# Editing a minibinder against a Rap1a immunity protein domain

The target, a Rap1a immunity protein domain-containing protein from Pseudoxanthomonas: MLAAMTVVDGACALTVADYEAQRDSADPEVRIAQGIYLLGLGNGFTYANAALATGGQRPLYCAPPKLALNEDNYRRIIDEALRKAREDGRVRDEEPVELFLLIGLSRTFPCA

The starting minibinder: SAVRRQLDVQKDTLRSFMRLIREGKLSEQTARVAVLGFGAFAYFNRDEVEEILREEGDDELLEDAEEAIEMFLEIISQ

Computed backbone of the complex, before any changes:
Amino acid sequence: MLAAMTVVDGACALTVADYEAQRDSADPEVRIAQGIYLLGLGNGFTYANAALATGGQRPLYCAPPKLALNEDNYRRIIDEALRKAREDGRVRDEEPVELFLLIGLSRTFPCA
Amino acid sequence: SAVRRQLDVQKDTLRSFMRLIREGKLSEQTARVAVLGFGAFAYFNRDEVEEILREEGDDELLEDAEEAIEMFLEIISQ
Repeated sequence: MLAAMTVVDGACALTVADYEAQRDSADPEVRIAQGIYLLGLGNGFTYANAALATGGQRPLYCAPPKLALNEDNYRRIIDEALRKAREDGRVRDEEPVELFLLIGLSRTFPCA
Repeated sequence: SAVRRQLDVQKDTLRSFMRLIREGKLSEQTARVAVLGFGAFAYFNRDEVEEILREEGDDELLEDAEEAIEMFLEIISQ
């Protein structure tokens, strides 16, 4: 089994460097594809929160129930998280941007 | 409803997603993440999603949602 792994499927997180290159691309199809990725990721986090709540566990963040987010909202959240991390000198280009999205969501929508 | 709000906010992107995946223009990583996110949403809320999209007469997006569900179920059954 081990070789199949699974481990070698290569489905890696999107790096900060990849995210910024896509965000700044002159090709609109590159920017659209990134938006699709971010929206899928954000929907995934939304569903992870629902599963945690169903299991009686603390959610990853607490967005208002009437709020629906699109990819532009997720971009702004990521960009602000990156901006703050850069002020501290703590961003590495190889870090997964998904982590910064989650950090940004947690700051924007804290749980009481 | 939260489902209607999410559809209203995200429907244009769902259309683009399904178009680009059918055209083979999405990376495997992007397609997989989008299928998991959109497919989960559409699957777990499918009765309400179908009701809303039929009410709006959006047969194309209804077909897109059904296809996203099928892709999602295929992925999680592995």

The site spans a helical stretch of the target, including Ile36, Tyr37, Leu39, Asn43 and Tyr47, and a loop running through Lys66 to Asn70. The binder meets it with two helices and their connecting loop.

Every structure here, and every gain or loss in binding, is estimated by computation rather than measured. Each mutant is built on and compared with the baseline, the best design so far. Edited residues are always the binder's.

## Ala40 to Leu

Ala40, in helix 2, rests against target Tyr47. What does a longer side chain do?

Result: Predicted binding is stronger, and Leu40 joins the baseline. It also packs on Tyr47, probably covering more of the ring than a methyl group can.

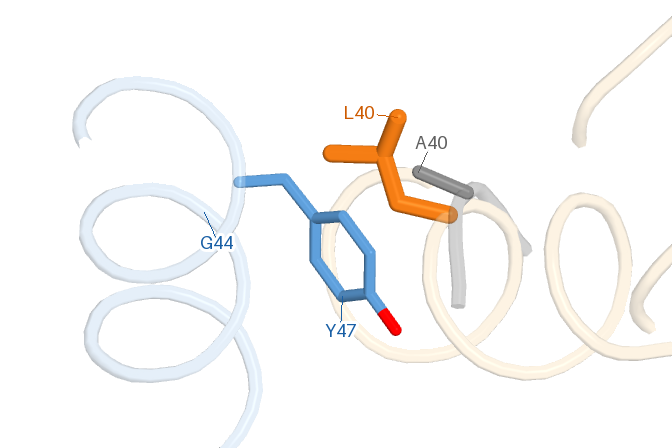
Ala40 to Leu beside target Gly44 and Tyr47, with the old side chain gray, the new orange and target residues blue. Dashes in these pictures mark polar contacts in a single prediction; the text follows the consensus of the predictions, so the two can differ.

## Val9 to Phe, Phe44 to Leu

Val9, in helix 1, packs on target Ala68 and Asn70, and Phe44, in helix 2, on target Tyr47. How does enlarging one and shrinking the other fare?

Result: Computed binding goes down sharply, with no reliable docked structure. Phe9 may crowd the target loop, or Leu44 may cover Tyr47 poorly.

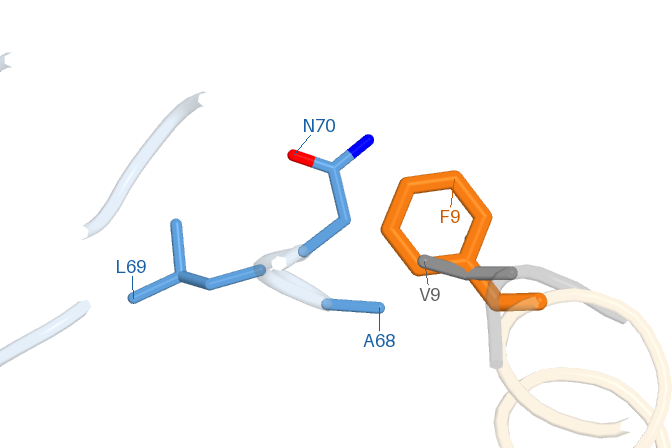
Val9 to Phe with target Ala68, Leu69 and Asn70.

## Gln6 to Leu, Thr30 to Ile

Gln6, in helix 1, hydrogen-bonds to target Asn43; Thr30, in helix 2, lies against target Tyr37. What if both become hydrophobic?

Result: Predicted binding is much weaker. Leu6 touches target Ala68 and Ile30 adds target Ala33, but Leu6 cannot keep the hydrogen bond. Binder Arg5 and Gln10 also lose their bonds to the target backbone, and binder Gln29 its packing on Tyr37. The new packing apparently cannot repay these losses.

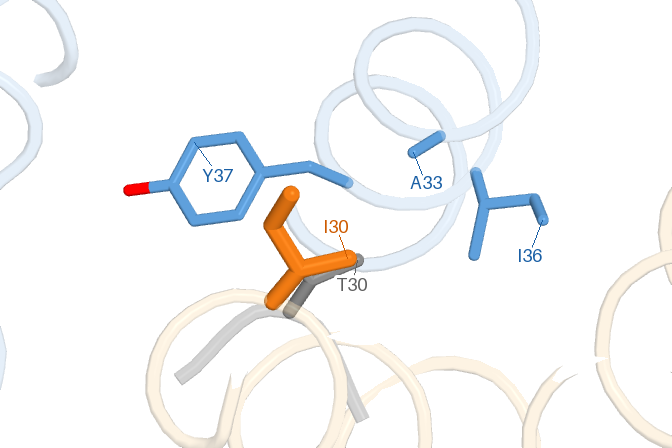
Thr30 to Ile with target Ala33, Ile36 and Tyr37.

## Ala2 to Leu, Leu40 to Tyr

Ala2, early in helix 1, grazes target Pro65, while Leu40 packs on target Tyr47. What comes of enlarging both?

Result: The mutant is inferior by the score. Leu2 reaches target Lys66, Tyr40 still meets Tyr47, and binder Gln29 gains packing on target Cys12. However, binder Val9 leaves target Asn70 and binder Phe44 leaves Tyr47, suggesting that added bulk displaces neighboring contacts.

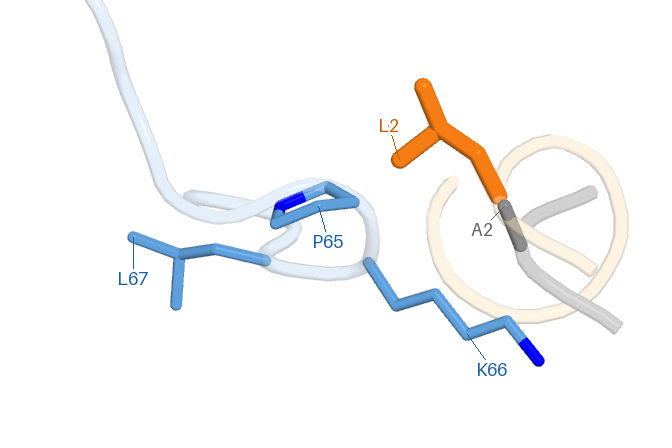
Ala2 to Leu with target Pro65, Lys66 and Leu67.

## Gln10 to Ile, Lys25 to Glu

Gln10, in helix 1, packs on target Leu39 and hydrogen-bonds to target Asn43 and the Leu69 backbone. Lys25, in the binder's loop, forms a salt bridge with target Glu29. What follows from replacing both?

Result: Computed binding drops steeply, and the binder's placement becomes uncertain. Isoleucine's side chain cannot hydrogen-bond, and Glu25 would face a like charge; either could be responsible.

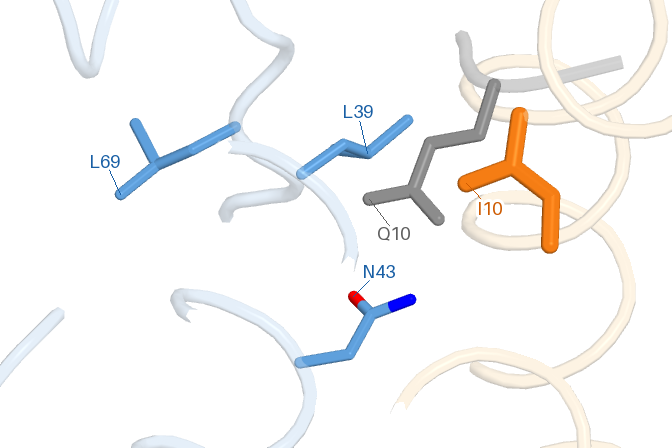
Gln10 to Ile with target Leu39, Asn43 and Leu69.

## Lys25 to Arg, Phe38 to Tyr

Lys25 pairs with target Glu29, and Phe38, in helix 2, only brushes target Asn43 in this baseline. How do two conservative edits compare?

Result: Predicted binding is weaker. Arg25 keeps the salt bridge and Tyr38 packs on target Leu39, so the contacts do not explain the decline.

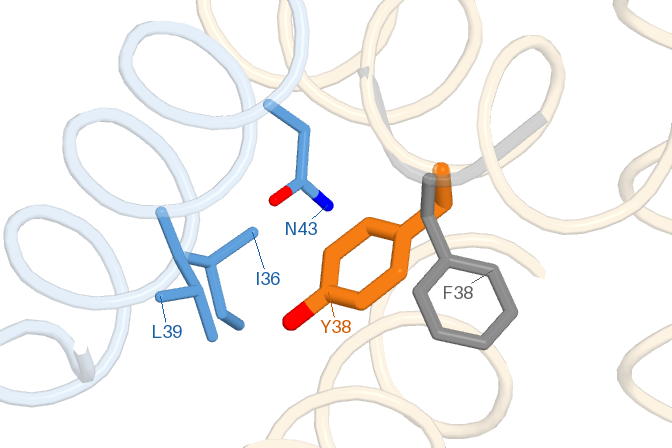
Phe38 to Tyr with target Ile36, Leu39 and Asn43.

## Lys25 to Pro, Asn45 to Glu

Lys25 supplies the salt bridge to target Glu29, and Asn45, in helix 2, hydrogen-bonds to target Tyr47. What do proline and an acid do here?

Result: The mutant is far inferior by the score and has no dependable binding position. Proline removes the positive charge and restricts the loop, while glutamate may be ill suited to the Tyr47 bond.

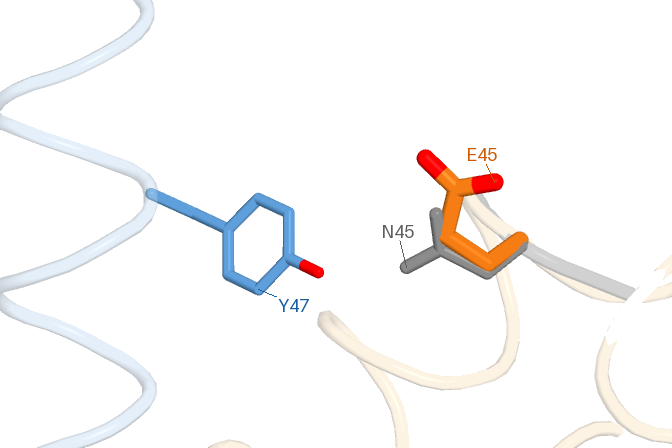
Asn45 to Glu, overlaid on the baseline's pose, with target Tyr47.

## Leu40 to Phe, Phe41 to Trp

These helix 2 neighbors both pack on target Tyr47. What happens with larger, aromatic replacements?

Result: Computed binding goes down heavily, leaving no trustworthy complex. Rings can stack on tyrosine, but there may be too little room for this pair.

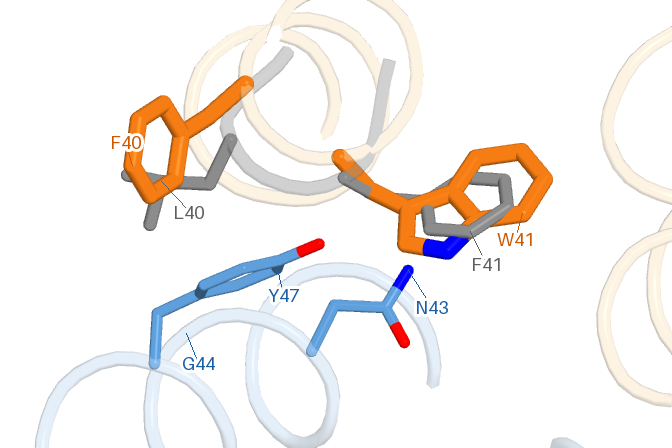
Leu40 to Phe and Phe41 to Trp with target Asn43, Gly44 and Tyr47.

## Thr30 to Leu, Asn45 to Tyr

Thr30 touches target Tyr37, and Asn45 bonds to target Tyr47. How does the design respond to bigger side chains at both?

Result: Predicted binding is far weaker, without a convincing pose. Both sites may prefer compact polar residues, although neither is ever edited alone.

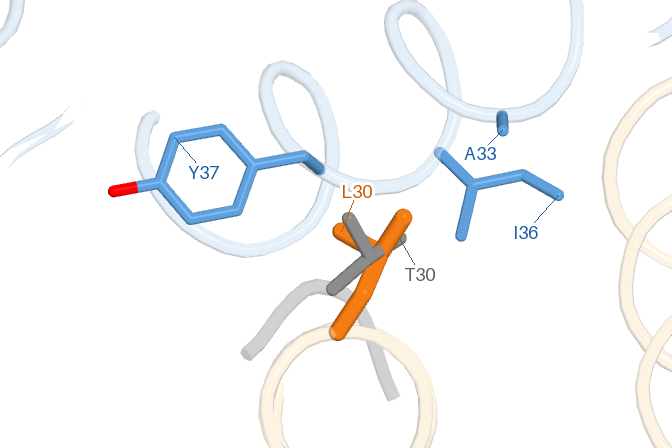
Thr30 to Leu with target Ala33, Ile36 and Tyr37.

## Ala34 to Ile, Gly37 to Ala

In helix 2, Ala34 lightly touches target Ile36 and Gly40, and Gly37 skims target Gly40, Asn43 and Gly44. What does extra hydrophobic bulk bring?

Result: Computed binding falls a long way, and no clear docking emerges. Small residues facing glycines let helices approach closely, so added atoms probably wedge them apart.

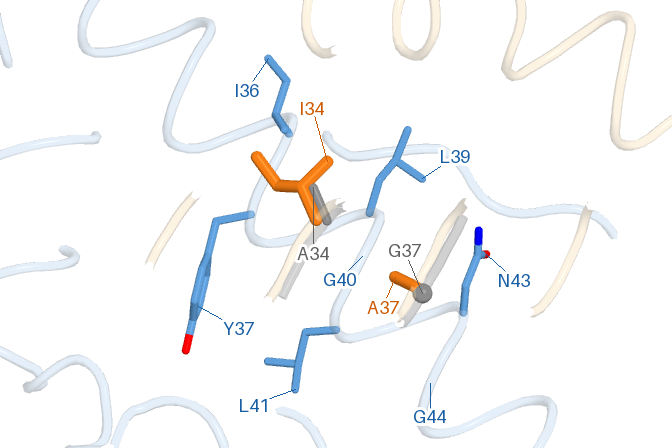
Ala34 to Ile and Gly37 to Ala, overlaid on the baseline's pose, with target residues including Ile36, Gly40, Asn43 and Gly44.

## Arg5 to Val, Val9 to Pro

In helix 1, Arg5 packs on target Lys66 and hydrogen-bonds to its backbone, while Val9 contacts target Ala68 and Asn70. What is the effect of changing both?

Result: By the score this mutant is greatly inferior, and its pose is unresolved. Valine cannot make arginine's hydrogen bond, and proline likely distorts the helix.

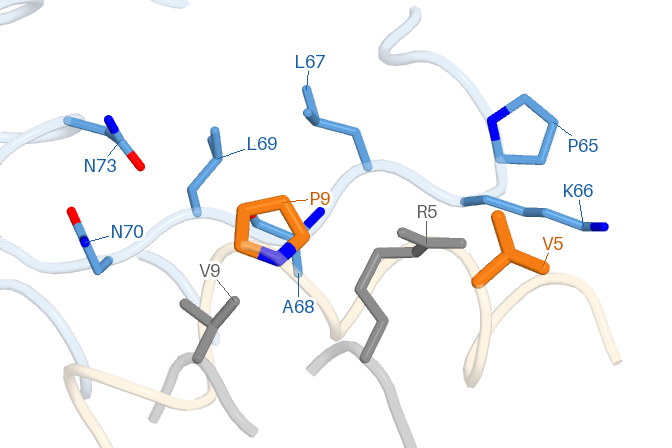
Arg5 to Val and Val9 to Pro, overlaid on the baseline's pose, with target Pro65 through Asn70 and Asn73.

## Val9 to Tyr, Phe44 to Arg

Val9 sits against target Ala68 and Asn70, and Phe44 against target Tyr47. How do a polar ring and a positive charge perform?

Result: Predicted binding is much weaker, with no credible arrangement of the chains. As with Phe9 and Leu44, a ring at 9 accompanies a lost ring at 44, so crowding and lost packing cannot be told apart.

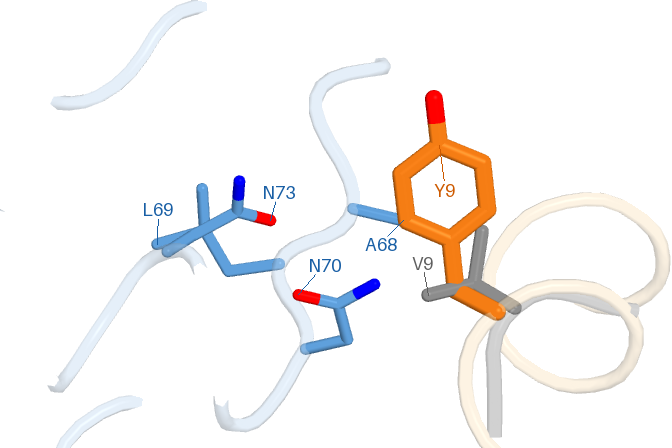
Val9 to Tyr with target Ala68, Leu69, Asn70 and Asn73.

## Leu40 to Lys

Leu40 lies on target Tyr47. What does a long, charged side chain do there?

Result: Computed binding goes down drastically, and the binder finds no secure placement. This lone edit suggests that the patch suits hydrophobic packing and resists burying a charge.

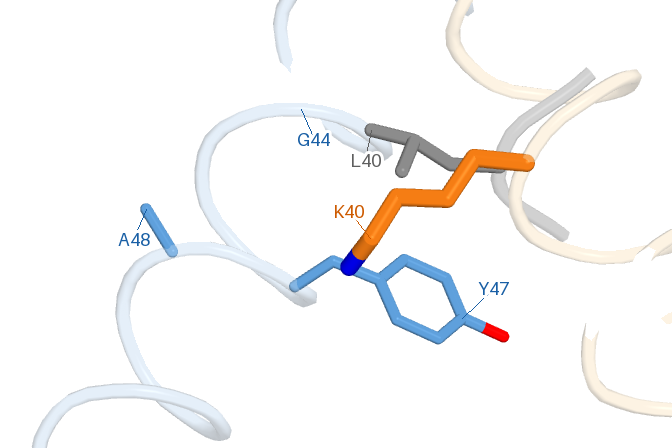
Leu40 to Lys, overlaid on the baseline's pose, with target Gly44, Tyr47 and Ala48.

## Ala2 to Pro, Arg32 to Ile

Ala2 just reaches target Pro65; Arg32, in helix 2, has no lasting target contact. What do these edits change?

Result: The mutant is superior by the score and becomes the baseline. Neither new residue steadily touches the target, so contacts offer no explanation. Proline is often tolerated at a helix's start, and the benefit may lie in the binder's own fold.

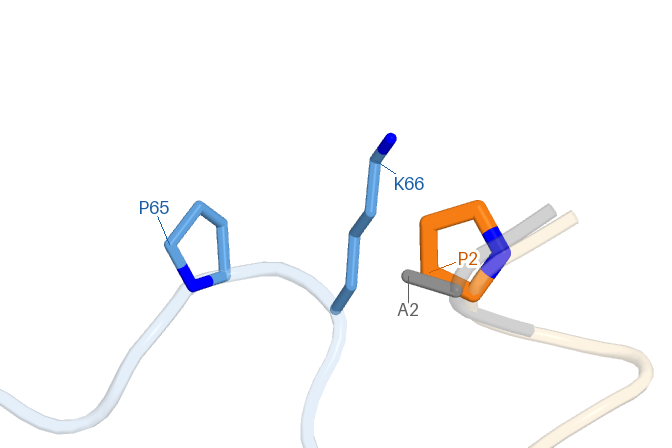
Ala2 to Pro with target Pro65 and Lys66.

## Leu14 to Phe, Val49 to Ile

Neither Leu14, in helix 1, nor Val49, in helix 2, consistently contacts the target. What if both grow?

Result: Predicted binding is stronger, and both edits are kept. Neither gains a steady target contact, and binder Leu26 stops packing on target Ala33. Better packing within the binder is a possible, unproven cause.

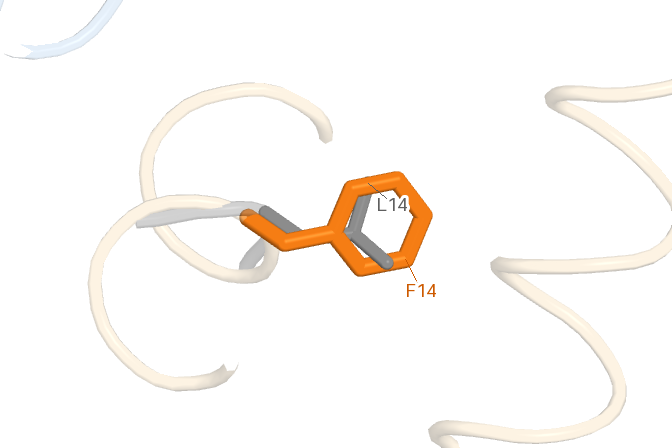
Leu14 to Phe, with no target residue near enough to draw.

## Ala34 to Asp

Ala34 faintly contacts target Ile36 and Gly40. How does a short acidic residue fare?

Result: Computed binding goes down severely, with no well-defined complex. Aspartate is both larger and charged; together with the Ile34 mutant, this suggests a tight, nonpolar space.

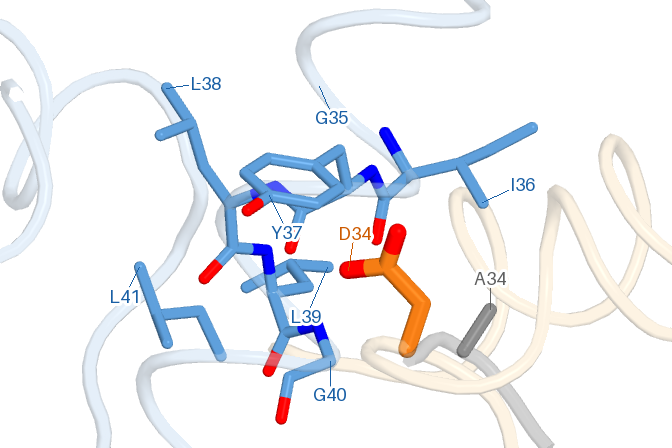
Ala34 to Asp, overlaid on the baseline's pose, with target Gly35 through Leu41.

## The final design and what the target wants

The best design carries Pro2, Phe14, Ile32, Leu40 and Ile49: SPVRRQLDVQKDTFRSFMRLIREGKLSEQTAIVAVLGFGLFAYFNRDEIEEILREEGDDELLEDAEEAIEMFLEIISQ

Its predicted binding is far stronger than the start's, and its interface is modelled with confidence.

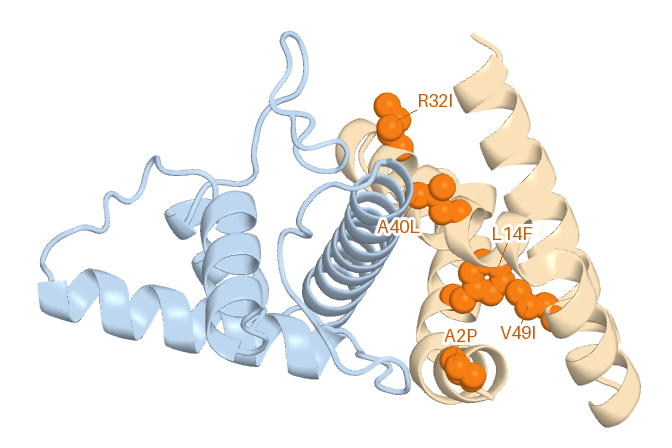
The final complex, target pale blue and binder pale orange, with side chains that differ from the start as orange spheres.

The predictions favor a close hydrophobic fit with polar anchors. Around target Tyr47, they favor binder Leu40 over alanine or lysine, alongside Phe44 and hydrogen-bonding Asn45. Binder Val9 fits the target loop; Thr13, Phe17 and Phe38 cover target Ile36 and Leu39; and Gln29, Thr30 and Val33 meet target Tyr37. The anchors include binder Gln6 and Gln10 at target Asn43, Thr13 at target Glu71, and Lys25 at target Glu29. Support for most individual choices comes from modelled contacts or paired edits.

The predictions also favor keeping binder positions 34 and 37 small, and avoiding charge at 34 or 40, extra bulk around Tyr47, and hydrophobic replacements for the anchors. Edits outside the interface can improve predicted binding too.